Student: The target is a type III secretion system chaperone from Pseudomonadota, or possibly one domain of it, and the binder is a 63-residue minibinder.

Target sequence: MQMSGQLFLTELARLLGAPQAEDSAVLYLTLAGDVQVTVSLETSGVESVLLYAELGGVPSGDAFLQDIGRANFLGAGTEGAVLALRPDDPVACLFRHVPTGVHCPDDCLPILKTFCEVATNWQQRIRTY

Starting binder: GIKPVSELPIKEAKKFIKRLRKAGLSDIQTKWVILASPSEEAMVELANKLLKRQGLPSIKAEN

Predicted starting complex, target first:
């Protein structure tokens, strides 16, 4: 439960070379290409870590909304992450849950790499509308 | 490379969650504020924007 998720995130921080992470609930990371990713311990429901990135301001019109709807179909355009809109402001984001019961921290390295690639691609795409 | 910006310890995260919820933010707003804010100052600033939209009193940053 809480201790398992804490150990998971602590080991993940160590694998990422984060300095002096002792009892972290949230890691704020910058990855190659200036992608900023938040990794947060999720303690309600299924124990997991949440990956989160902001993509940019929601473009006007319907085209972007339709595109993210299609990209989210079965995760086909997101490599298992979810494209979403923040509820009270016009910002698009990407998130993914990584259950700690079926993954080890080492599994998160390729997952995080893929997540950042998807986030980078959508950060670029969002600007083209 | 990975370049860490900062971290939020578990004890501090619990304090912030409790504080934000007590001020009137929903569960989802509290989660969002923490996800989007890599410092306490950023966290308080975003929380206060949301509180103002709801007509609720602002909170103050702590060191």

Where do they meet?

Tutor: The binder's first strand pairs with the target's strand from Ala25 to Thr30, while its second helix lies against the target's Leu50, Tyr52 and the loop from Arg86 to Asp89. All structures here, and all verdicts on binding, come from computation rather than measurement. Each step mutates the working design, meaning the best binder so far.

Student: Would Lys3His/Ile34Trp change binding relative to the starting design?

Tutor: Yes, it is predicted to weaken it. Originally, backbone hydrogen bonds link position 3 to the target's Thr30 and position 34 to its Tyr28. The variant has no reliable modelled placement, so neither mutation can be singled out.

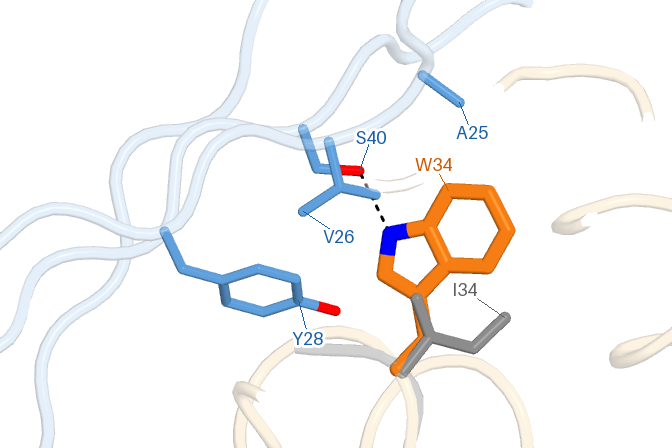
Ile34Trp near the target's Val26 and Tyr28, with the old side chain gray, the new one orange and target residues blue. Each close-up shows one of several predicted models, with close polar atoms joined by dashes; the text counts only contacts that most of the models share.

Student: Would Ser6Trp/Ile34Leu be preferred?

Tutor: No, neither design is predicted to bind better. Both positions keep their backbone bonds to the target's Tyr28, and the tryptophan also leans on that ring, without evident benefit.

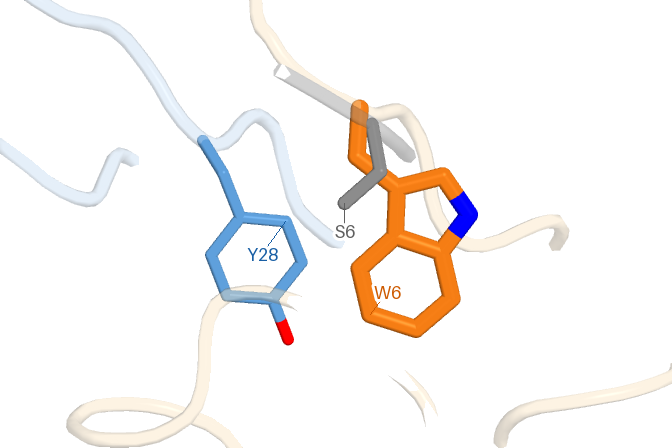
Ser6Trp beside the target's Tyr28.

Student: How does Lys3Glu stack up?

Tutor: Ahead in predicted binding, so it becomes the working design. This strand position keeps its backbone pairing with the target's Thr30. The charge reversal may suit the surroundings, but no new contact explains the gain.

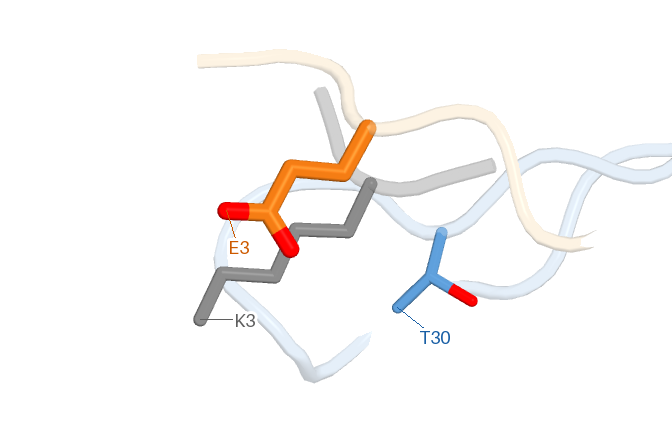
Lys3Glu beside the target's Thr30.

Student: What is the expected effect of Leu8Val?

Tutor: Weaker binding. The strand still pairs with the target's Ala25 and Val26, but side-chain packing on Val26 disappears. Valine is probably too short to reach.

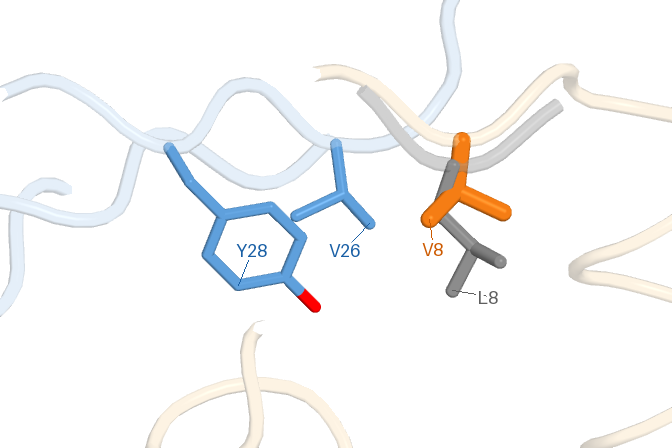
Leu8Val with the target's Val26 and Tyr28.

Student: Would Leu35Ile bind any differently?

Tutor: Yes, more weakly in the prediction. This second-helix residue keeps its backbone bond to the target's Thr38 and its packing on Tyr52, but loses the target's Leu50. Branching closer to the backbone seems to fit this hydrophobic patch less well.

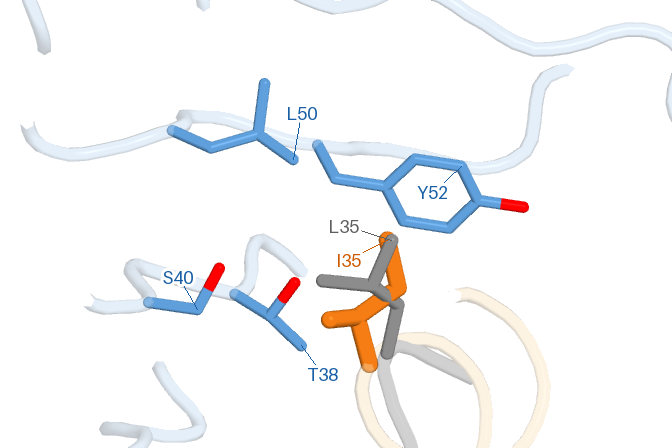
Leu35Ile among the target's Thr38, Leu50 and Tyr52.

Student: Would Glu3Phe/Leu8Phe be the better choice?

Tutor: No, the working design is predicted to bind better. Both positions keep their strand pairing, and Phe8 still touches the target's Val26. The binder's Trp32 shifts from the target's Pro87 to Asp88, but nothing clearly accounts for the decline.

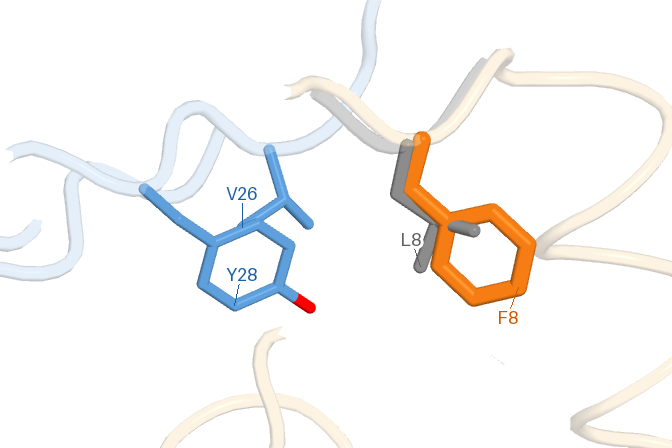
Leu8Phe with the target's Val26 and Tyr28.

Student: Where does Ser6Thr stand?

Tutor: Roughly level in predicted binding. Threonine keeps the backbone pairing and adds packing on the target's Tyr28, while the binder's Ile2 loses the target's Leu29. Again, touching that ring from position 6 brings no net gain.

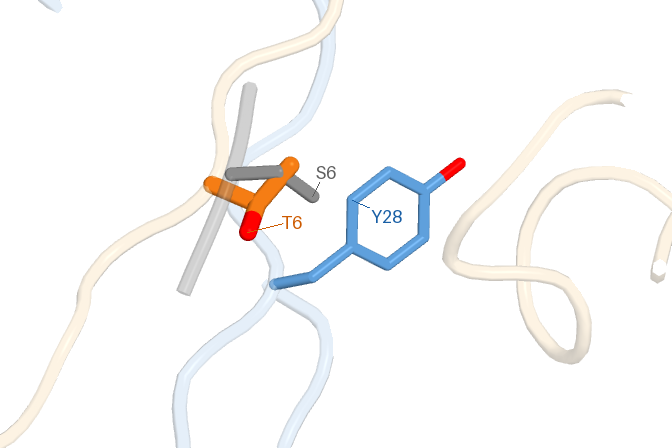
Ser6Thr beside the target's Tyr28.

Student: What should Glu3Phe do alone?

Tutor: It is expected to leave binding about the same. Phenylalanine packs on the target's Leu31, but backbone bonds from position 3 to the target's Thr30 and from position 1 to its Ala32 disappear. Packing may compensate for a frayed strand end.

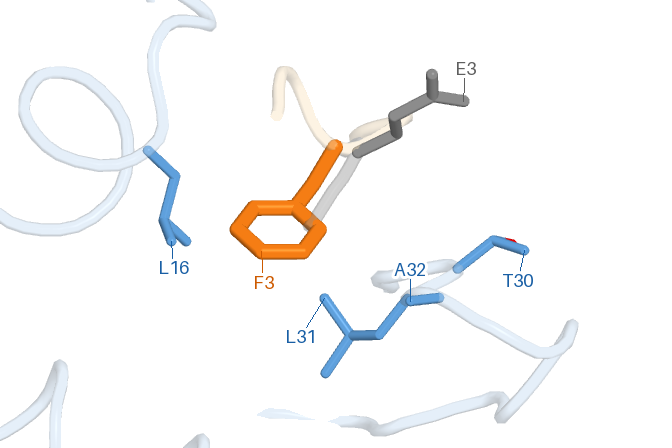
Glu3Phe near the target's Leu16, Thr30, Leu31 and Ala32.

Student: Would Glu7Gln/Trp32Phe/Leu35Phe/Arg53Lys make a difference?

Tutor: Essentially none to predicted binding. Gln7 keeps the hydrogen bond to the target's Ser24 and adds one to Gln20. Phe32 still lies on the target's Arg86 and Pro87, and Lys53 still bonds to its Asp88 backbone. Phe35 covers the target's Leu50 and Tyr52 but loses the Thr38 bond. Gains and losses may cancel.

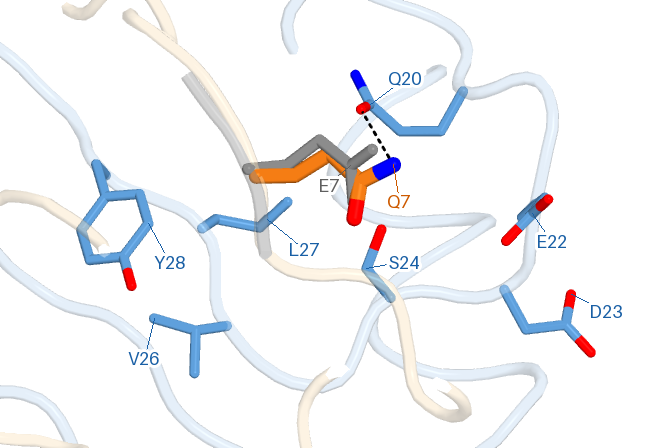
Glu7Gln with nearby target residues, including Gln20, Ser24 and Leu27.

Student: Would Ser6Gly be preferred?

Tutor: Yes, it is predicted to bind better and is carried forward. Backbone pairing with the target's Tyr28 survives. The binder's Pro4 now reaches the target's Leu16, and its Val5 the target's Leu29, although its Ile2 leaves the target's Leu31. Glycine may let the strand settle more comfortably than larger residues do.

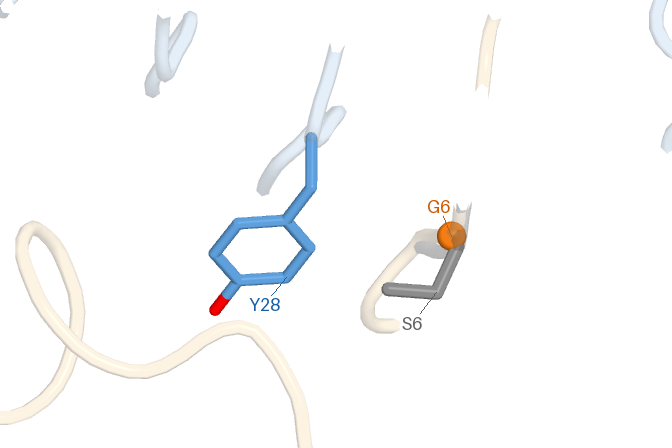
Ser6Gly beside the target's Tyr28.

Student: How does Val5Ile compare?

Tutor: About level in the prediction, so valine stays. Both pair with the target's Tyr28 and pack on Tyr28, Leu29 and Thr30. Isoleucine also reaches the target's Gln36, apparently to little effect.

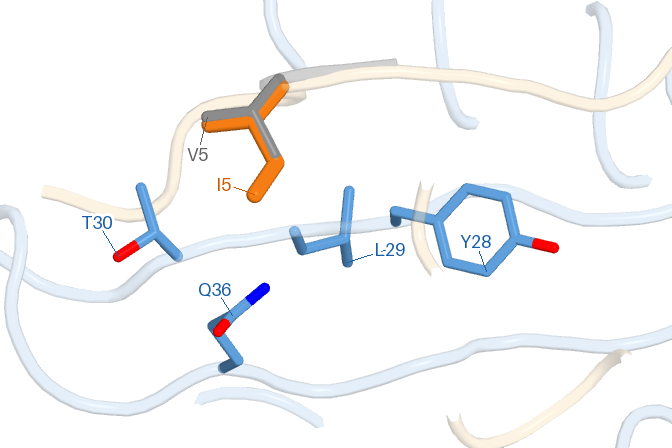
Val5Ile with the target's Tyr28, Leu29, Thr30 and Gln36.

Student: What is expected from Leu8Phe alone?

Tutor: No appreciable change in binding. Like leucine, and unlike valine, phenylalanine reaches the target's Val26, and the strand pairing holds. The earlier decline with Glu3Phe may reflect the combination, although the working design has since changed.

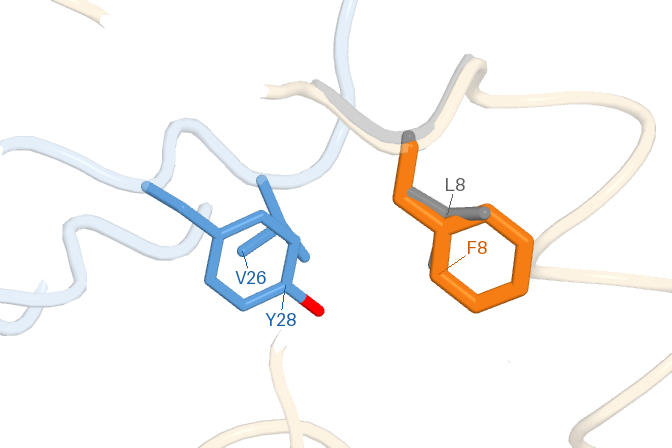
Leu8Phe alongside the target's Val26 and Tyr28.

Student: Would Ile2Met/Val5Asp/Ile10Thr/Leu35Val alter binding?

Tutor: Yes, it is predicted to be far weaker. Met2 trades the target's Leu16, Leu29 and Leu112 for Leu31. Asp5 hydrogen-bonds to the target's Thr30 but gives up its packing. Thr10, in the first helix, bonds to the target's Asp23 but no longer packs on Gln6 or Ala25. Val35 retains only the target's Leu50, and the strand's tip comes unpaired. Widespread loss of nonpolar contact is the likely cause, though no single mutation can be blamed.

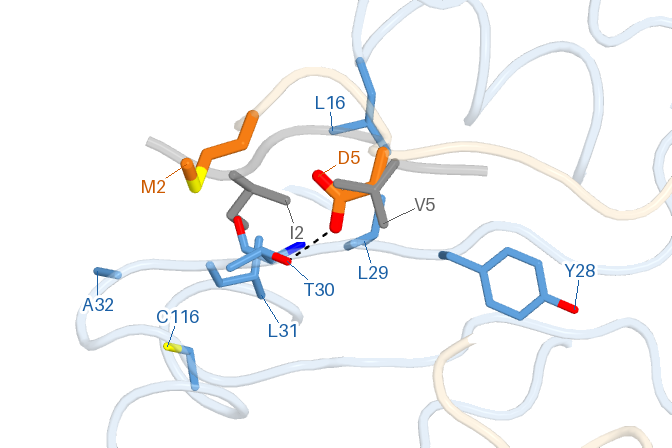
Ile2Met and Val5Asp near the target's Leu16, Tyr28, Leu29, Thr30 and Leu31.

Student: Would Glu3Phe/Pro4Val/Leu8Asn/Ser37Ala be favored?

Tutor: No, it is predicted to be far worse, with no dependable bound arrangement. In the working design these positions pair with the target's Thr30, pack on its Leu16, Ala18 and Leu29, cover its Val26 and bond to its Tyr28. Polar asparagine may suit Val26 poorly, but that is not isolated here.

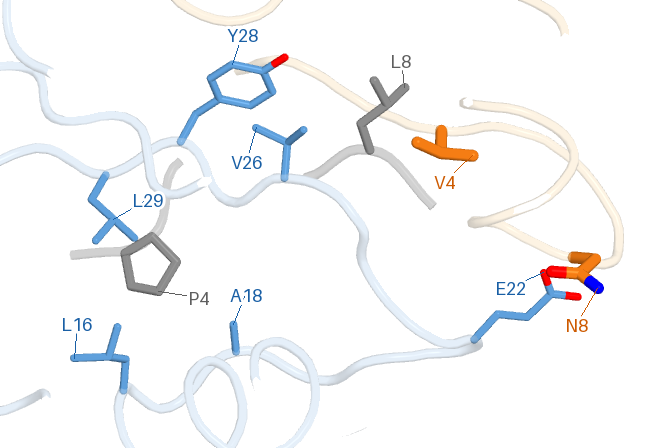
Pro4Val and Leu8Asn, laid onto the earlier design's pose, near the target's Leu16, Ala18, Val26 and Leu29.

Student: How does the binder's Thr30Val fare?

Tutor: Roughly level in predicted binding. Neither residue at this second-helix position makes lasting contact with the target, which probably explains the indifference.

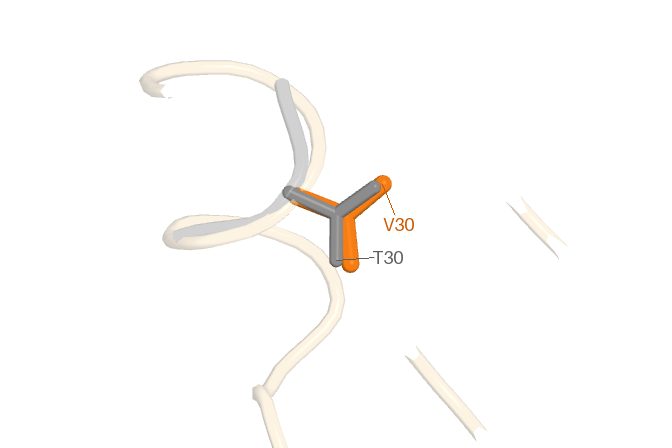
Thr30Val in the binder, with no target residue close enough to draw.

Student: What is the expected effect of Pro4Val/Ala36Met?

Tutor: Stronger binding, and both mutations are kept. Val4 touches the target's Leu16, Ala18 and Leu29, as proline did. In the second helix, Ala36 only grazed the target, whereas Met36 rests on its Tyr52 and Glu54. The binder's Trp32 gains a hydrogen bond to that glutamate, and its Arg53 a salt bridge to the target's Asp89, although Leu35 loses its backbone bond. Methionine may fill a gap and valine may suit a strand better, but their shares cannot be separated.

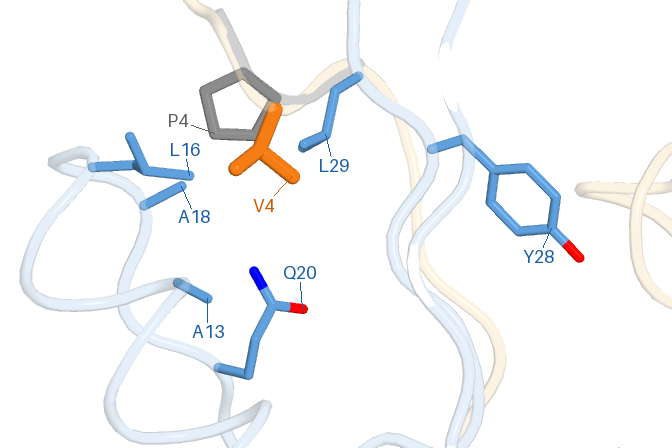
Pro4Val with the target's Leu16, Ala18 and Leu29.

Student: Would Pro9Gln/Leu50Ser bind differently?

Tutor: Yes, more weakly by prediction. At the strand's end, Gln9 replaces packing on the target's Glu22 with a bond to its backbone. In the binder's third helix, Ser50 scarcely reaches the target's Asp88, on which leucine rested. Lost packing could matter at either position.

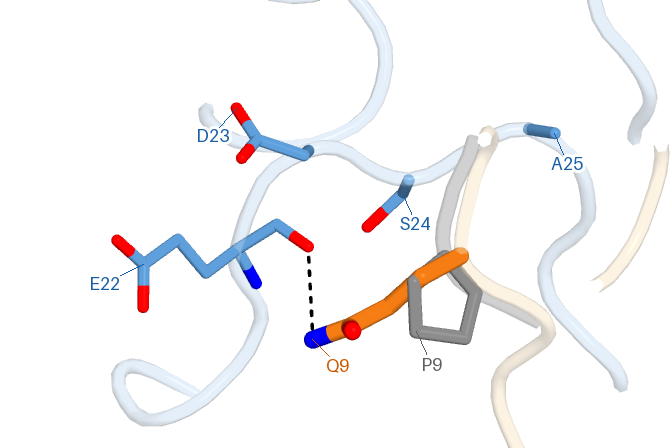
Pro9Gln beside the target's Glu22, Asp23, Ser24 and Ala25.

Student: Would Val5Ile/Glu7Ile/Pro9Thr/Ala13Arg be preferred?

Tutor: Yes, it is predicted to bind better and becomes the working design. Ile5 and Thr9 preserve their predecessors' contacts. Ile7 gives up the bond to the target's Ser24, stays on Gln20 and adds nonpolar packing on Leu27. In the first helix, Ala13 hardly met the target's Ala25, while Arg13 lies on it and hydrogen-bonds to the target's Ser40 and Leu41 backbone. The binder's Leu35 also regains its bond to the target's Thr38. Since Val5Ile alone was neutral, positions 7 and 13 are plausible contributors, but neither is isolated.

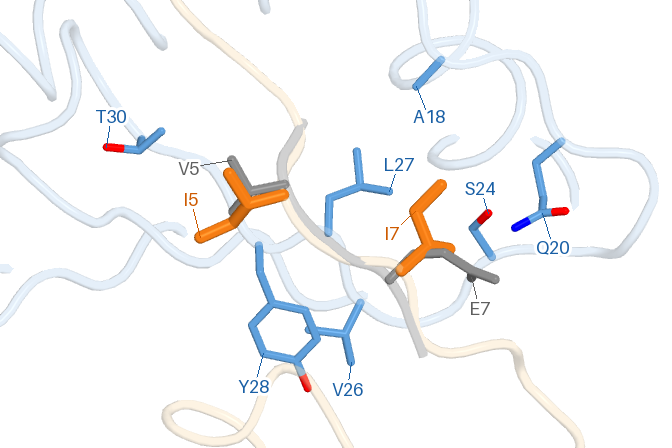
Glu7Ile and Val5Ile near the target's Gln20, Leu27, Tyr28 and Thr30.

Student: How does Trp32Arg stack up?

Tutor: Behind in predicted binding, so tryptophan stays. Arginine forms salt bridges with the target's Asp88 and Asp89, but loses the bond to Glu54 and brings positive charge close to Arg86. The binder's Arg53 also loses its bridge to the target's Asp89. Repulsion and competition probably outweigh the new attractions.

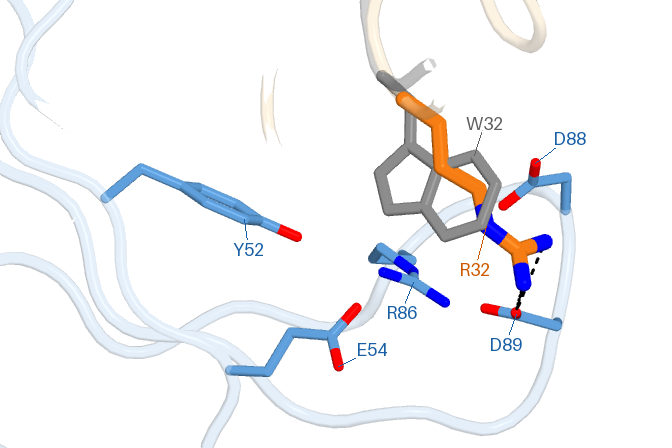
Trp32Arg among the target's Glu54, Arg86, Asp88 and Asp89.

Student: Which design comes out best overall?

Tutor: The one carrying Lys3Glu/Pro4Val/Val5Ile/Ser6Gly/Glu7Ile/Pro9Thr/Ala13Arg/Ala36Met. It is predicted to bind far better than the start, with a confidently modelled interface.

Final binder: GIEVIGILTIKERKKFIKRLRKAGLSDIQTKWVILMSPSEEAMVELANKLLKRQGLPSIKAEN

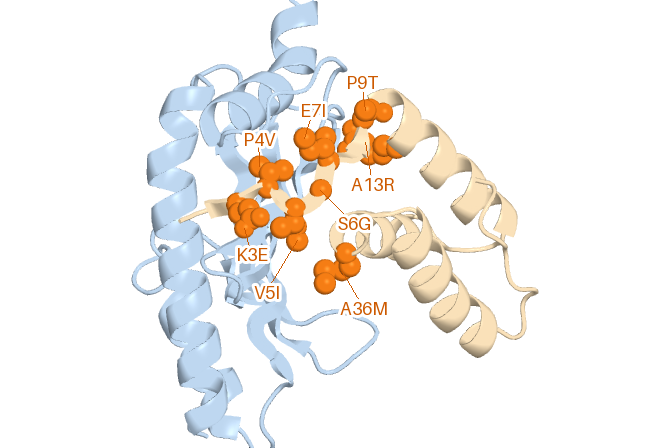
The final complex, with the target pale blue, the binder pale orange and side chains that differ from the start as orange spheres.

Student: So what does this target want from a binder?

Tutor: The predictions favor a strand paired along the target's Ala25 to Thr30, with nonpolar side chains at binder positions 2, 4, 5, 7 and 8 and at position 10 just beyond it. Position 8 needs enough reach for the target's Val26, which leucine and phenylalanine have. Glycine does best among the residues tried at 6, and glutamate beats lysine at 3.

In the binder's helices, they favor leucine at 35 against the target's Leu50 and Tyr52, and an aromatic residue at 32 beside its Arg86. Met36 on the target's Tyr52 and Glu54, and Arg13 reaching its Ser40, belong to improved designs, though neither was tried alone.

They argue against valine at 8, isoleucine at 35, arginine at 32, and trading several nonpolar contacts for polar ones. A new hydrogen bond or salt bridge seems worth little if it costs the packing or bonds already there.